A binder to this site on the DUF3861 family protein from Pseudomonadota had to meet two kinds of chemistry at once. The target's helices presented aliphatic and aromatic side chains interspersed with lysines, next to loops bearing polar groups. Covering nonpolar surface is generally favorable, but any charged or polar group that loses its water in the process needs a new partner.

Target sequence: MQMRQYRYRVTLEQLTDSHGVPTDRKPLQFEVGNHDDIISVVTWIRSRGDFSSQAEAAAFGVGLKLFGGAILANKDDPLLSSFLPQLYQFVKDFKAGSSDIQGKE

Starting binder, a nanobody (VHH): QVQLVQSGGGLVQAGGSLRLSCAASVRLNEAYFVGWYRQAPGKQRELVADISGDGSAKYADSGKGRFTISRDNAKNTVYLQMNRLKPEDTAVYYCHALNAPHFLDDAWGQGTQVTVSS

Predicted starting complex, target first:
């Protein structure tokens, strides 16, 4: 058994519809692996103060790592694999604190 | 834990060239993304250039056409070749490496001063 990934159970519970009306929908639940300790990543992001709330920082960190994990799990898909360098460029710049605007050659 | 050791900075006249080196303590395989950043006094750190694990390079506008980033797999070293240097290129230059699957596994070089006299 390979012990190189953390295992997560993700539960997404919709609290209200788009109009603020409470819902009673079955939560979306799934299990997934990731090379990172996502909880530690979120803690680091929160300590930077880049986001206006703790919830925004958490959503950013969890979203980033789950999205990246999905791309890594599908390297044989040309669309997903072609984005991986851009994703890692973004992560590197985010961690460096750079705000330089990219996009022109 | 990756460690980065920089070399190659110094004082140069405008129009001159310098080559910066960033040597890593571990093999820089395709998971490592390496970038060069600079910080002038009183300014925020900014990206200069980066190179992905597959050798693809990207450049900030400030050095585009004058700077070239490259990597030498045999030496675990990333280079920044800087040509036609201008006084506004004066800054401390830092390399940064991220072991991309591991968000918290990154490192900075110690910094090297580049001074361009007019």
């Amino acid at each position: 058994m390979q012990m190189r990934q953390y295992r997560y159970r993700v539960t997404l519970e919709q609290l209200t519809d788009s109009h603020g009306v409470p819902t009673d929908r079955k939560p979306l639940q799934f299990e997934v692996g990731n090379h990172d300790d996502i909880i530690s990543v979120v803690t680091w992001i929160r300590s930077r103060g880049d986001f206006s709330s703790q919830a925004e920082a958490a959503a950013f960190g969890v979203g980033l790592k789950l999205f990246g994990g999905a791309i890594l799990a599908n390297k044989d898909d040309p669309l997903l694999s072609s984005f991986l360098p851009q994703l890692y460029q973004f992560v590197k710049d985010f961690k460096a604190g750079s705000s330089d605007i990219q996009g022109k050659e | 834990q990756v460690q980065l050791v920089q070399s190659g900075g110094g004082l140069v006249q405008a129009g001159g060239s310098l080559r910066l080196s960033c040597a890593a303590s571990v093999r820089l395989n395709e998971a490592y993304f390496v970038g060069w950043y600079r910080q002038a006094p009183g300014k925020q750190r900014e990206l200069v250039a980066d190179i992905s694990g597959d050798g693809s390079a990207k450049y900030a506008d400030s050095g585009k056409g004058r700077f070239t980033i490259s990597r030498d797999n045999a030496k675990n070293t990333v280079y920044l070749q800087m040509n036609r240097l201008k006084p506004e290129d004066t800054a401390v230059y830092y390399c940064h490496a991220l072991n991309a699957p591991h968000f918290l596994d990154d490192a900075w070089g110690q910094g090297t001063q580049v001074t361009v006299s007019s």

All structures and binding effects were model predictions, which experiments might not bear out. Residues were numbered sequentially along each chain rather than by an antibody scheme. Every mutation was in the binder, and each design was made from and compared with the incumbent, the best design up to that point.

## Design 1: D106H

Predicted affinity fell with D106H, in CDR3. Asp106 had rested against target Lys95 and formed a salt bridge with it, whereas the mutant could not be placed reliably on the target. A mostly neutral histidine was probably a poor substitute for the carboxylate.

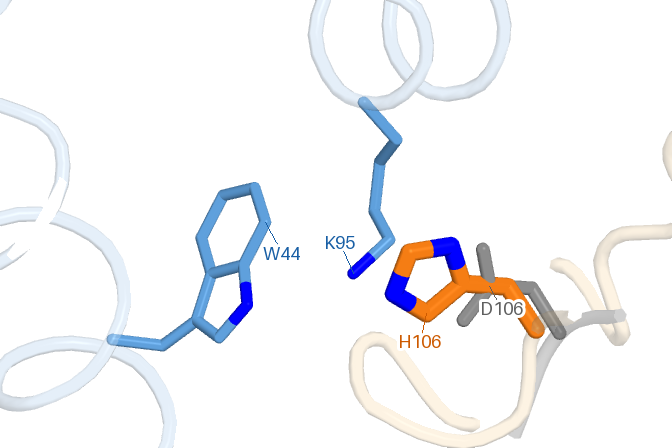
D106H, with the old side chain in gray, the new one in orange, and target Trp44 and Lys95 in blue. The close-ups each come from a single predicted structure, whose polar contacts are dashed; the description keeps to bonds found in a majority of the models.

## Design 2: H102K

The CDR3 mutation H102K lowered predicted affinity. Binder His102 had lain against target His35 and hydrogen-bonded to its backbone. Lysine left the binding mode uncertain, perhaps because a flexible chain ending in an amine could not stand in for a flat hydrogen-bonding group.

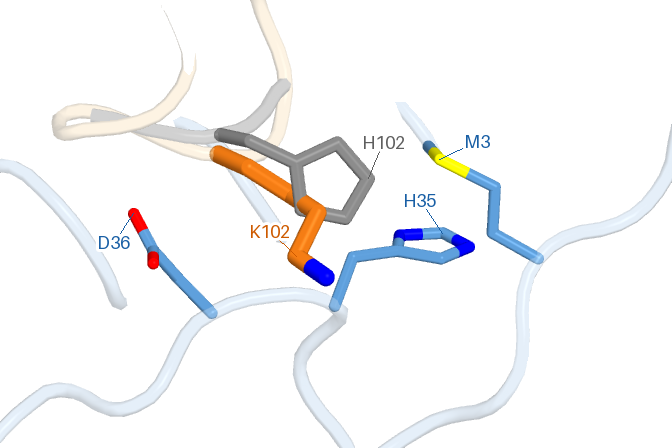
H102K, shown with target Met3, His35 and Asp36.

## Design 3: A100L

With A100L in CDR3, predicted affinity was essentially unchanged, and the mutation was not kept. Ala100 had touched target Tyr88, while leucine also reached Leu87 and Val91 and made a backbone hydrogen bond to Lys65. The binder shifted, bringing its Pro101 onto target Leu72. However, binder Phe33 left target Pro85, and framework Tyr37 lost its hydrogen bonds to target Lys92 and Asp93, so gains and losses may have cancelled.

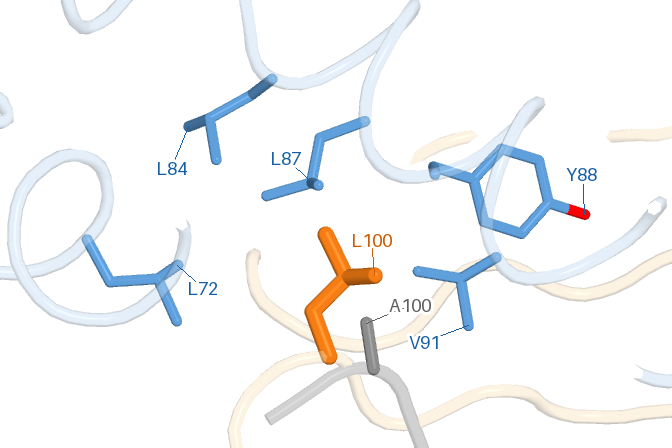
A100L among target Leu72, Leu84, Leu87, Tyr88 and Val91.

## Design 4: H102V

H102V brought a fall in predicted affinity. No dependable complex emerged, but a valine side chain could not have supplied the histidine's hydrogen bond to the backbone of target His35, which may explain the loss.

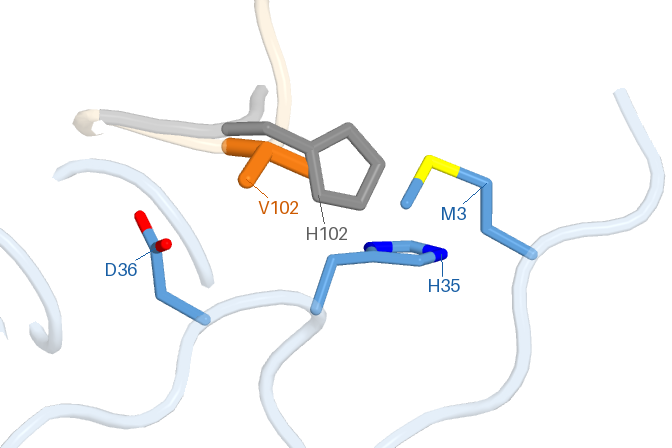
H102V beside target Met3, His35 and Asp36.

## Design 5: V34I, L98Y, F103L, L104G

When V34I in CDR1 was combined with L98Y, F103L and L104G in CDR3, predicted affinity fell steeply. Binder Phe103 had occupied a pocket lined by target Val41, Trp44, Ile45, Leu64, Val91, Phe94 and Lys95. Binder Leu98 had covered target Val91 and Lys92, Leu104 had met target Ser40 and Trp44, and Val34 had only grazed target Lys92. The mutant had no well-defined placement. Disrupted nonpolar packing was a likely cause, though no single mutation could be blamed.

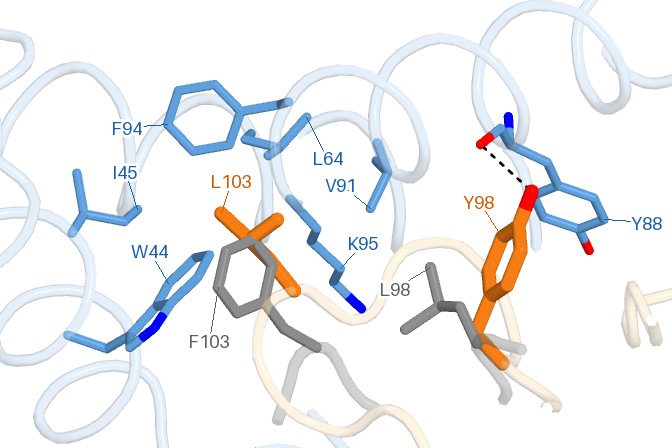
F103L and L98Y, with target residues including Trp44, Leu64, Tyr88 and Val91.

## Design 6: A100M

Predicted affinity dropped with A100M. The alanine's contact with target Tyr88 gave way to an unresolved interface. Since leucine had been tolerated here, size alone was an unlikely cause, and methionine's longer, more flexible chain may have fitted less well.

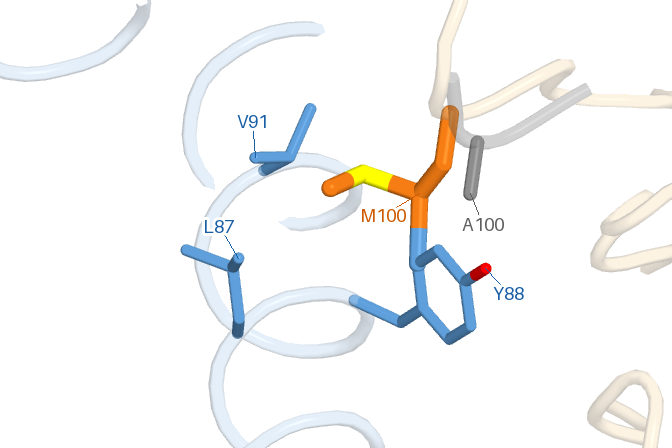
A100M near target Leu87, Tyr88 and Val91.

## Design 7: S52R, K58E, H102P, L104F

This design joined S52R and K58E in CDR2 to H102P and L104F in CDR3, and predicted affinity fell. Neither CDR2 residue had made consistent contact with the target, and the new complex was too uncertain to interpret. Proline could not donate a hydrogen bond to target His35, and phenylalanine may have crowded target Ser40 and Trp44, but these effects were not separated.

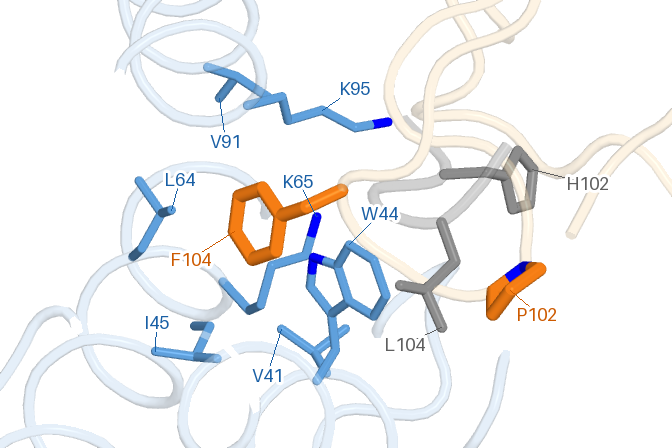
L104F and H102P, with target residues including Val41, Trp44 and Lys65.

## Design 8: F33W

Predicted affinity rose with F33W in CDR1, and this design replaced the starting nanobody as the incumbent. Tryptophan kept the phenylalanine's contacts with target Pro85, Tyr88 and Lys92 and added Gln89. The larger ring's coverage of this helix apparently outweighed the loss of the hydrogen bond from binder Tyr37 to target Asp93 and of the packing of binder Asp50 against target Gln89.

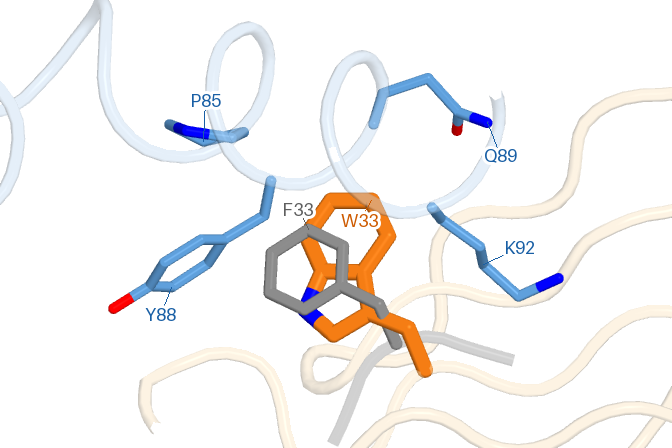
F33W against target Pro85, Tyr88, Gln89 and Lys92.

## Design 9: G35Y, L98I, F103G, D106S

A large fall in predicted affinity followed G35Y in CDR1 together with L98I, F103G and D106S in CDR3. The mutations removed both the pocket-filling ring of Phe103 and the charge that paired with target Lys95. They also added bulk where Gly35 had brushed target Lys92 and altered the branching of a side chain against target Val91. Any of these could have contributed, and no reliable binding mode was found.

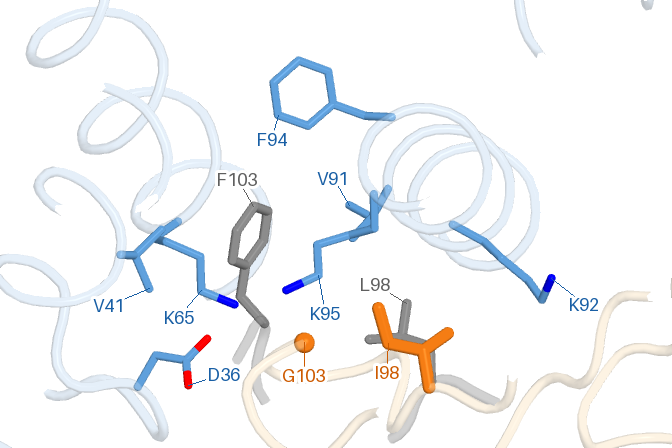
F103G and L98I overlaid on the earlier design's pose, with target residues including Val41, Val91, Lys92 and Phe94.

## Design 10: N29W, A31S, A100L, F103I

Together, N29W and A31S in CDR1 and A100L and F103I in CDR3 raised predicted affinity, and all four passed into the new incumbent. Binder position 29 had no persistent contact before or after, and Ser31 only skimmed target Met3. Leu100 extended the alanine's contact with target Tyr88 to Leu72, Leu87 and Val91. Ile103 touched less of the pocket than phenylalanine had, lying against target Val41, Lys65 and Val91, but preserved the backbone hydrogen bonds to target Asp36 and Lys95.

The binder also shifted. Its Trp33 gained target Leu84 while leaving Gln89 and Lys92, its Asp50 and Leu98 settled against target Tyr88, and its Tyr37 left target Ala96. Closer packing around Tyr88 may have helped, but no mutation could be credited individually, and A100L alone had earlier been neutral.

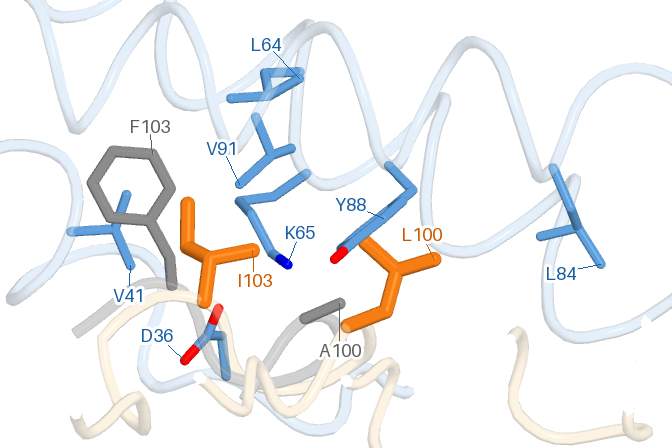
F103I and A100L, with target residues including Asp36, Val41, Lys65, Tyr88 and Val91.

## Design 11: I103L

With I103L, predicted affinity declined. Leucine retained the backbone hydrogen bonds and the contacts with target Val41 and Val91, but exchanged target Lys65 for Trp44, while binder Leu104 lost touch with Val41. Because the two side chains are isomers, the result suggested that isoleucine's branching near the backbone better suited this arrangement of the loop.

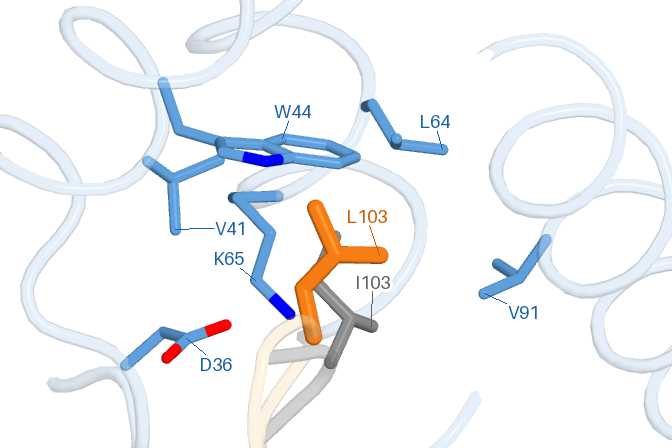
I103L among target Asp36, Val41, Trp44, Leu64, Lys65 and Val91.

## Design 12: S31A, W33F, P101V, I103F

Predicted affinity fell sharply when the reversions S31A, W33F and I103F were combined with P101V in CDR3. Ala31 lost the faint contact with target Met3, and Phe33 held only target Tyr88. Val101 kept target His35 and the backbone bond to Lys65, but lacked the proline's contacts with target Met3 and Leu72.

Phe103 regained much of its original pocket, and binder Leu98 and Leu104 picked up target Lys92 and Ser40, respectively. Against this, binder Tyr37 lost its hydrogen bond to target Lys92, Leu100 left target Leu72, and Leu104 left target Val41. A fuller pocket evidently did not offset the combined changes.

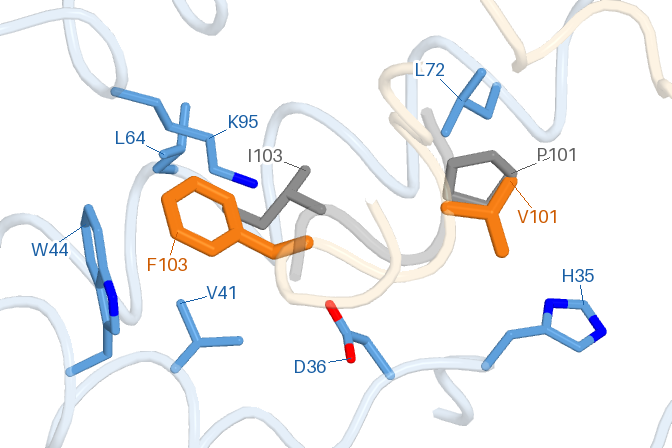
I103F and P101V, with target residues including His35, Val41, Trp44 and Leu72.

## Design 13: W33F

On its own, W33F caused a large fall in predicted affinity. Phenylalanine still met target Pro85 and Tyr88 but no longer reached Leu84. Tryptophan had thus been favored in two backgrounds, plausibly because it spanned more of the helix, and this reversion could have accounted for much of the preceding design's loss.

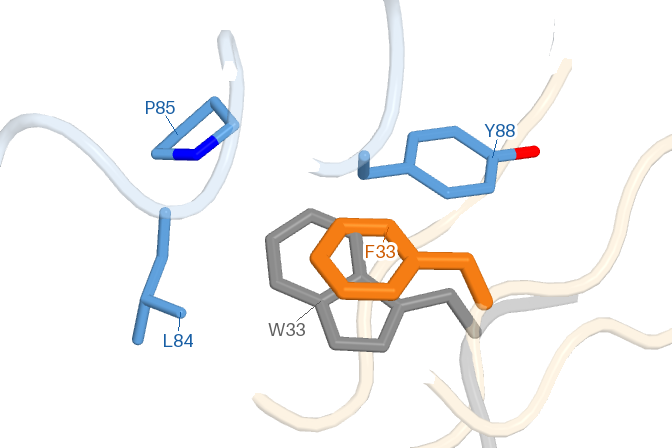
W33F beside target Leu84, Pro85 and Tyr88.

## Design 14: D106W

D106W sent predicted affinity steeply down. Tryptophan could not form the aspartate's salt bridge with target Lys95, and the binder's position became uncertain. As with histidine at this site, the missing negative charge was the simplest explanation.

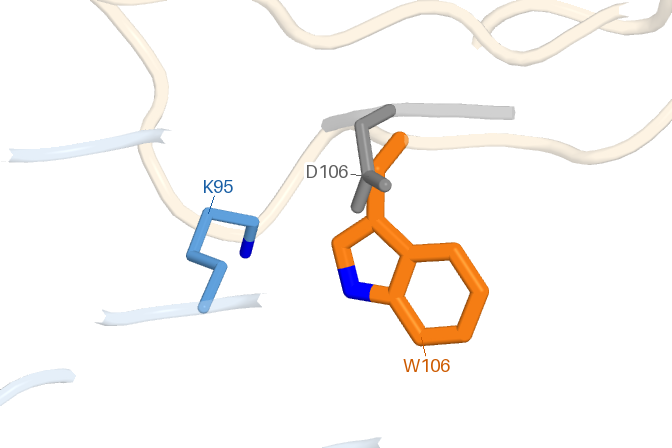
D106W, shown with target Lys95.

## Design 15: L28I

Predicted affinity fell greatly with L28I in CDR1. Neither leucine nor isoleucine made a lasting contact with the target in this comparison, so the contacts did not explain the result.

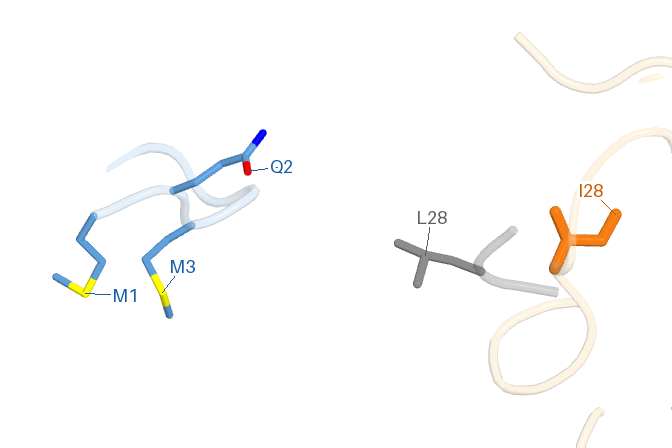
L28I, shown with target Met1, Gln2 and Met3.

## Design 16: H102R

H102R produced a rise in predicted affinity and was carried forward. In the incumbent, His102 had simply rested against target His35. Arginine lay along target Met3, His35 and Asp36 and hydrogen-bonded to the backbones of target Arg4 and His35, although binder Leu100 lost contact with target Leu72. Its flat guanidinium group, able to donate several hydrogen bonds, probably mattered more than charge alone, since lysine had been unfavorable, albeit in the starting background.

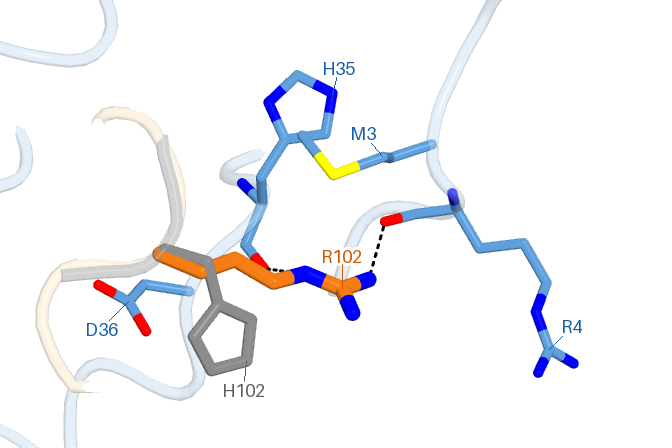
H102R among target Met3, Arg4, His35 and Asp36.

## Design 17: L28I, L100H, P101L, L104G

The combination of L28I, L100H, P101L and L104G lowered predicted affinity by a wide margin. In the incumbent, binder Leu28 now touched target Gln2 and Met3, and Leu100 met target Leu87, Tyr88 and Val91. Binder Pro101 lay against target Met3, His35 and Leu72, and Leu104 against target Val41 and Trp44. The mutant gave no trustworthy complex. A polar ring on a nonpolar patch and a looser CDR3 may have contributed, but L28I alone had already been very costly.

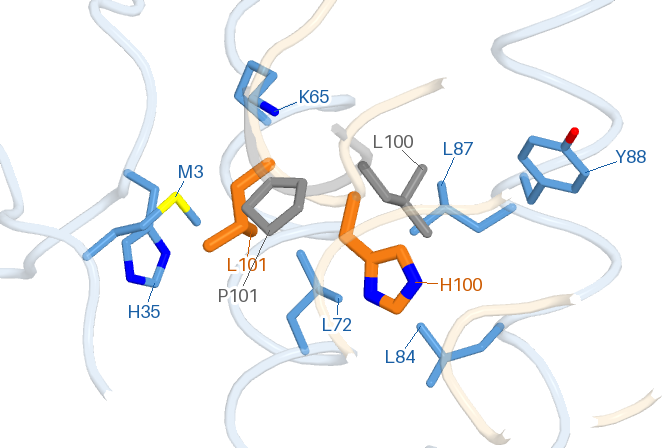
P101L and L100H overlaid on the earlier design's pose, with target residues including Met3, His35, Leu72, Leu87 and Tyr88.

## The resulting binder

Design 16 was the best overall. It carried N29W, A31S, F33W, A100L, H102R and F103I, its interface was modelled with confidence, and its predicted affinity was far above that of the starting nanobody.

Final sequence: QVQLVQSGGGLVQAGGSLRLSCAASVRLWESYWVGWYRQAPGKQRELVADISGDGSAKYADSGKGRFTISRDNAKNTVYLQMNRLKPEDTAVYYCHALNLPRILDDAWGQGTQVTVSS

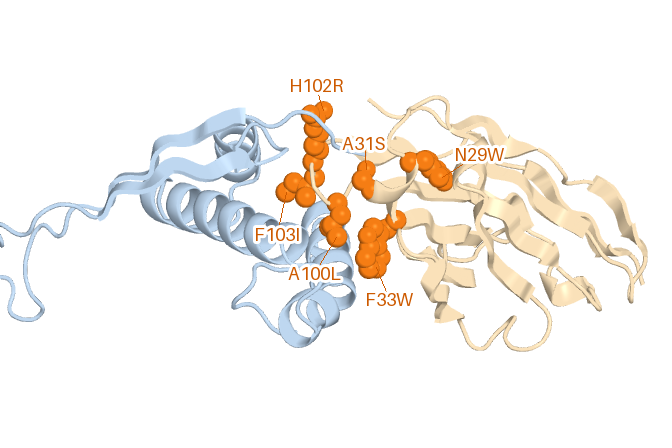
The whole final complex, with the target in pale blue, the binder in pale orange, and side chains that differ from the start as orange spheres.

## What the predictions favored

The predictions favored a largely nonpolar CDR3, supported by tryptophan at binder position 33 across target Leu84, Pro85 and Tyr88. Binder Leu98 and Leu100 covered target Tyr88 and Val91, Pro101 spanned target Met3, His35 and Leu72, and Leu104 met target Val41 and Trp44. Isoleucine was preferred to leucine at binder position 103. Positions 98, 101 and 104 were only mutated in combinations, so their individual requirements remained less certain.

Around this core, the favored binder gave the target's polar groups partners: arginine at 102 for the backbones of target Arg4 and His35, and aspartate at 106 for target Lys95. Binder Tyr37 and Asp50, never varied, engaged target Lys92, while the CDR3 backbone bonded to target Asp36, Lys65 and Lys95.

In the binder, the predictions argued against losing the acid at 106, shrinking Trp33 to phenylalanine, and placing methionine at 100, lysine or valine at 102, or isoleucine at 28. Every combination that introduced glycine at 103 or 104 also lowered predicted affinity sharply.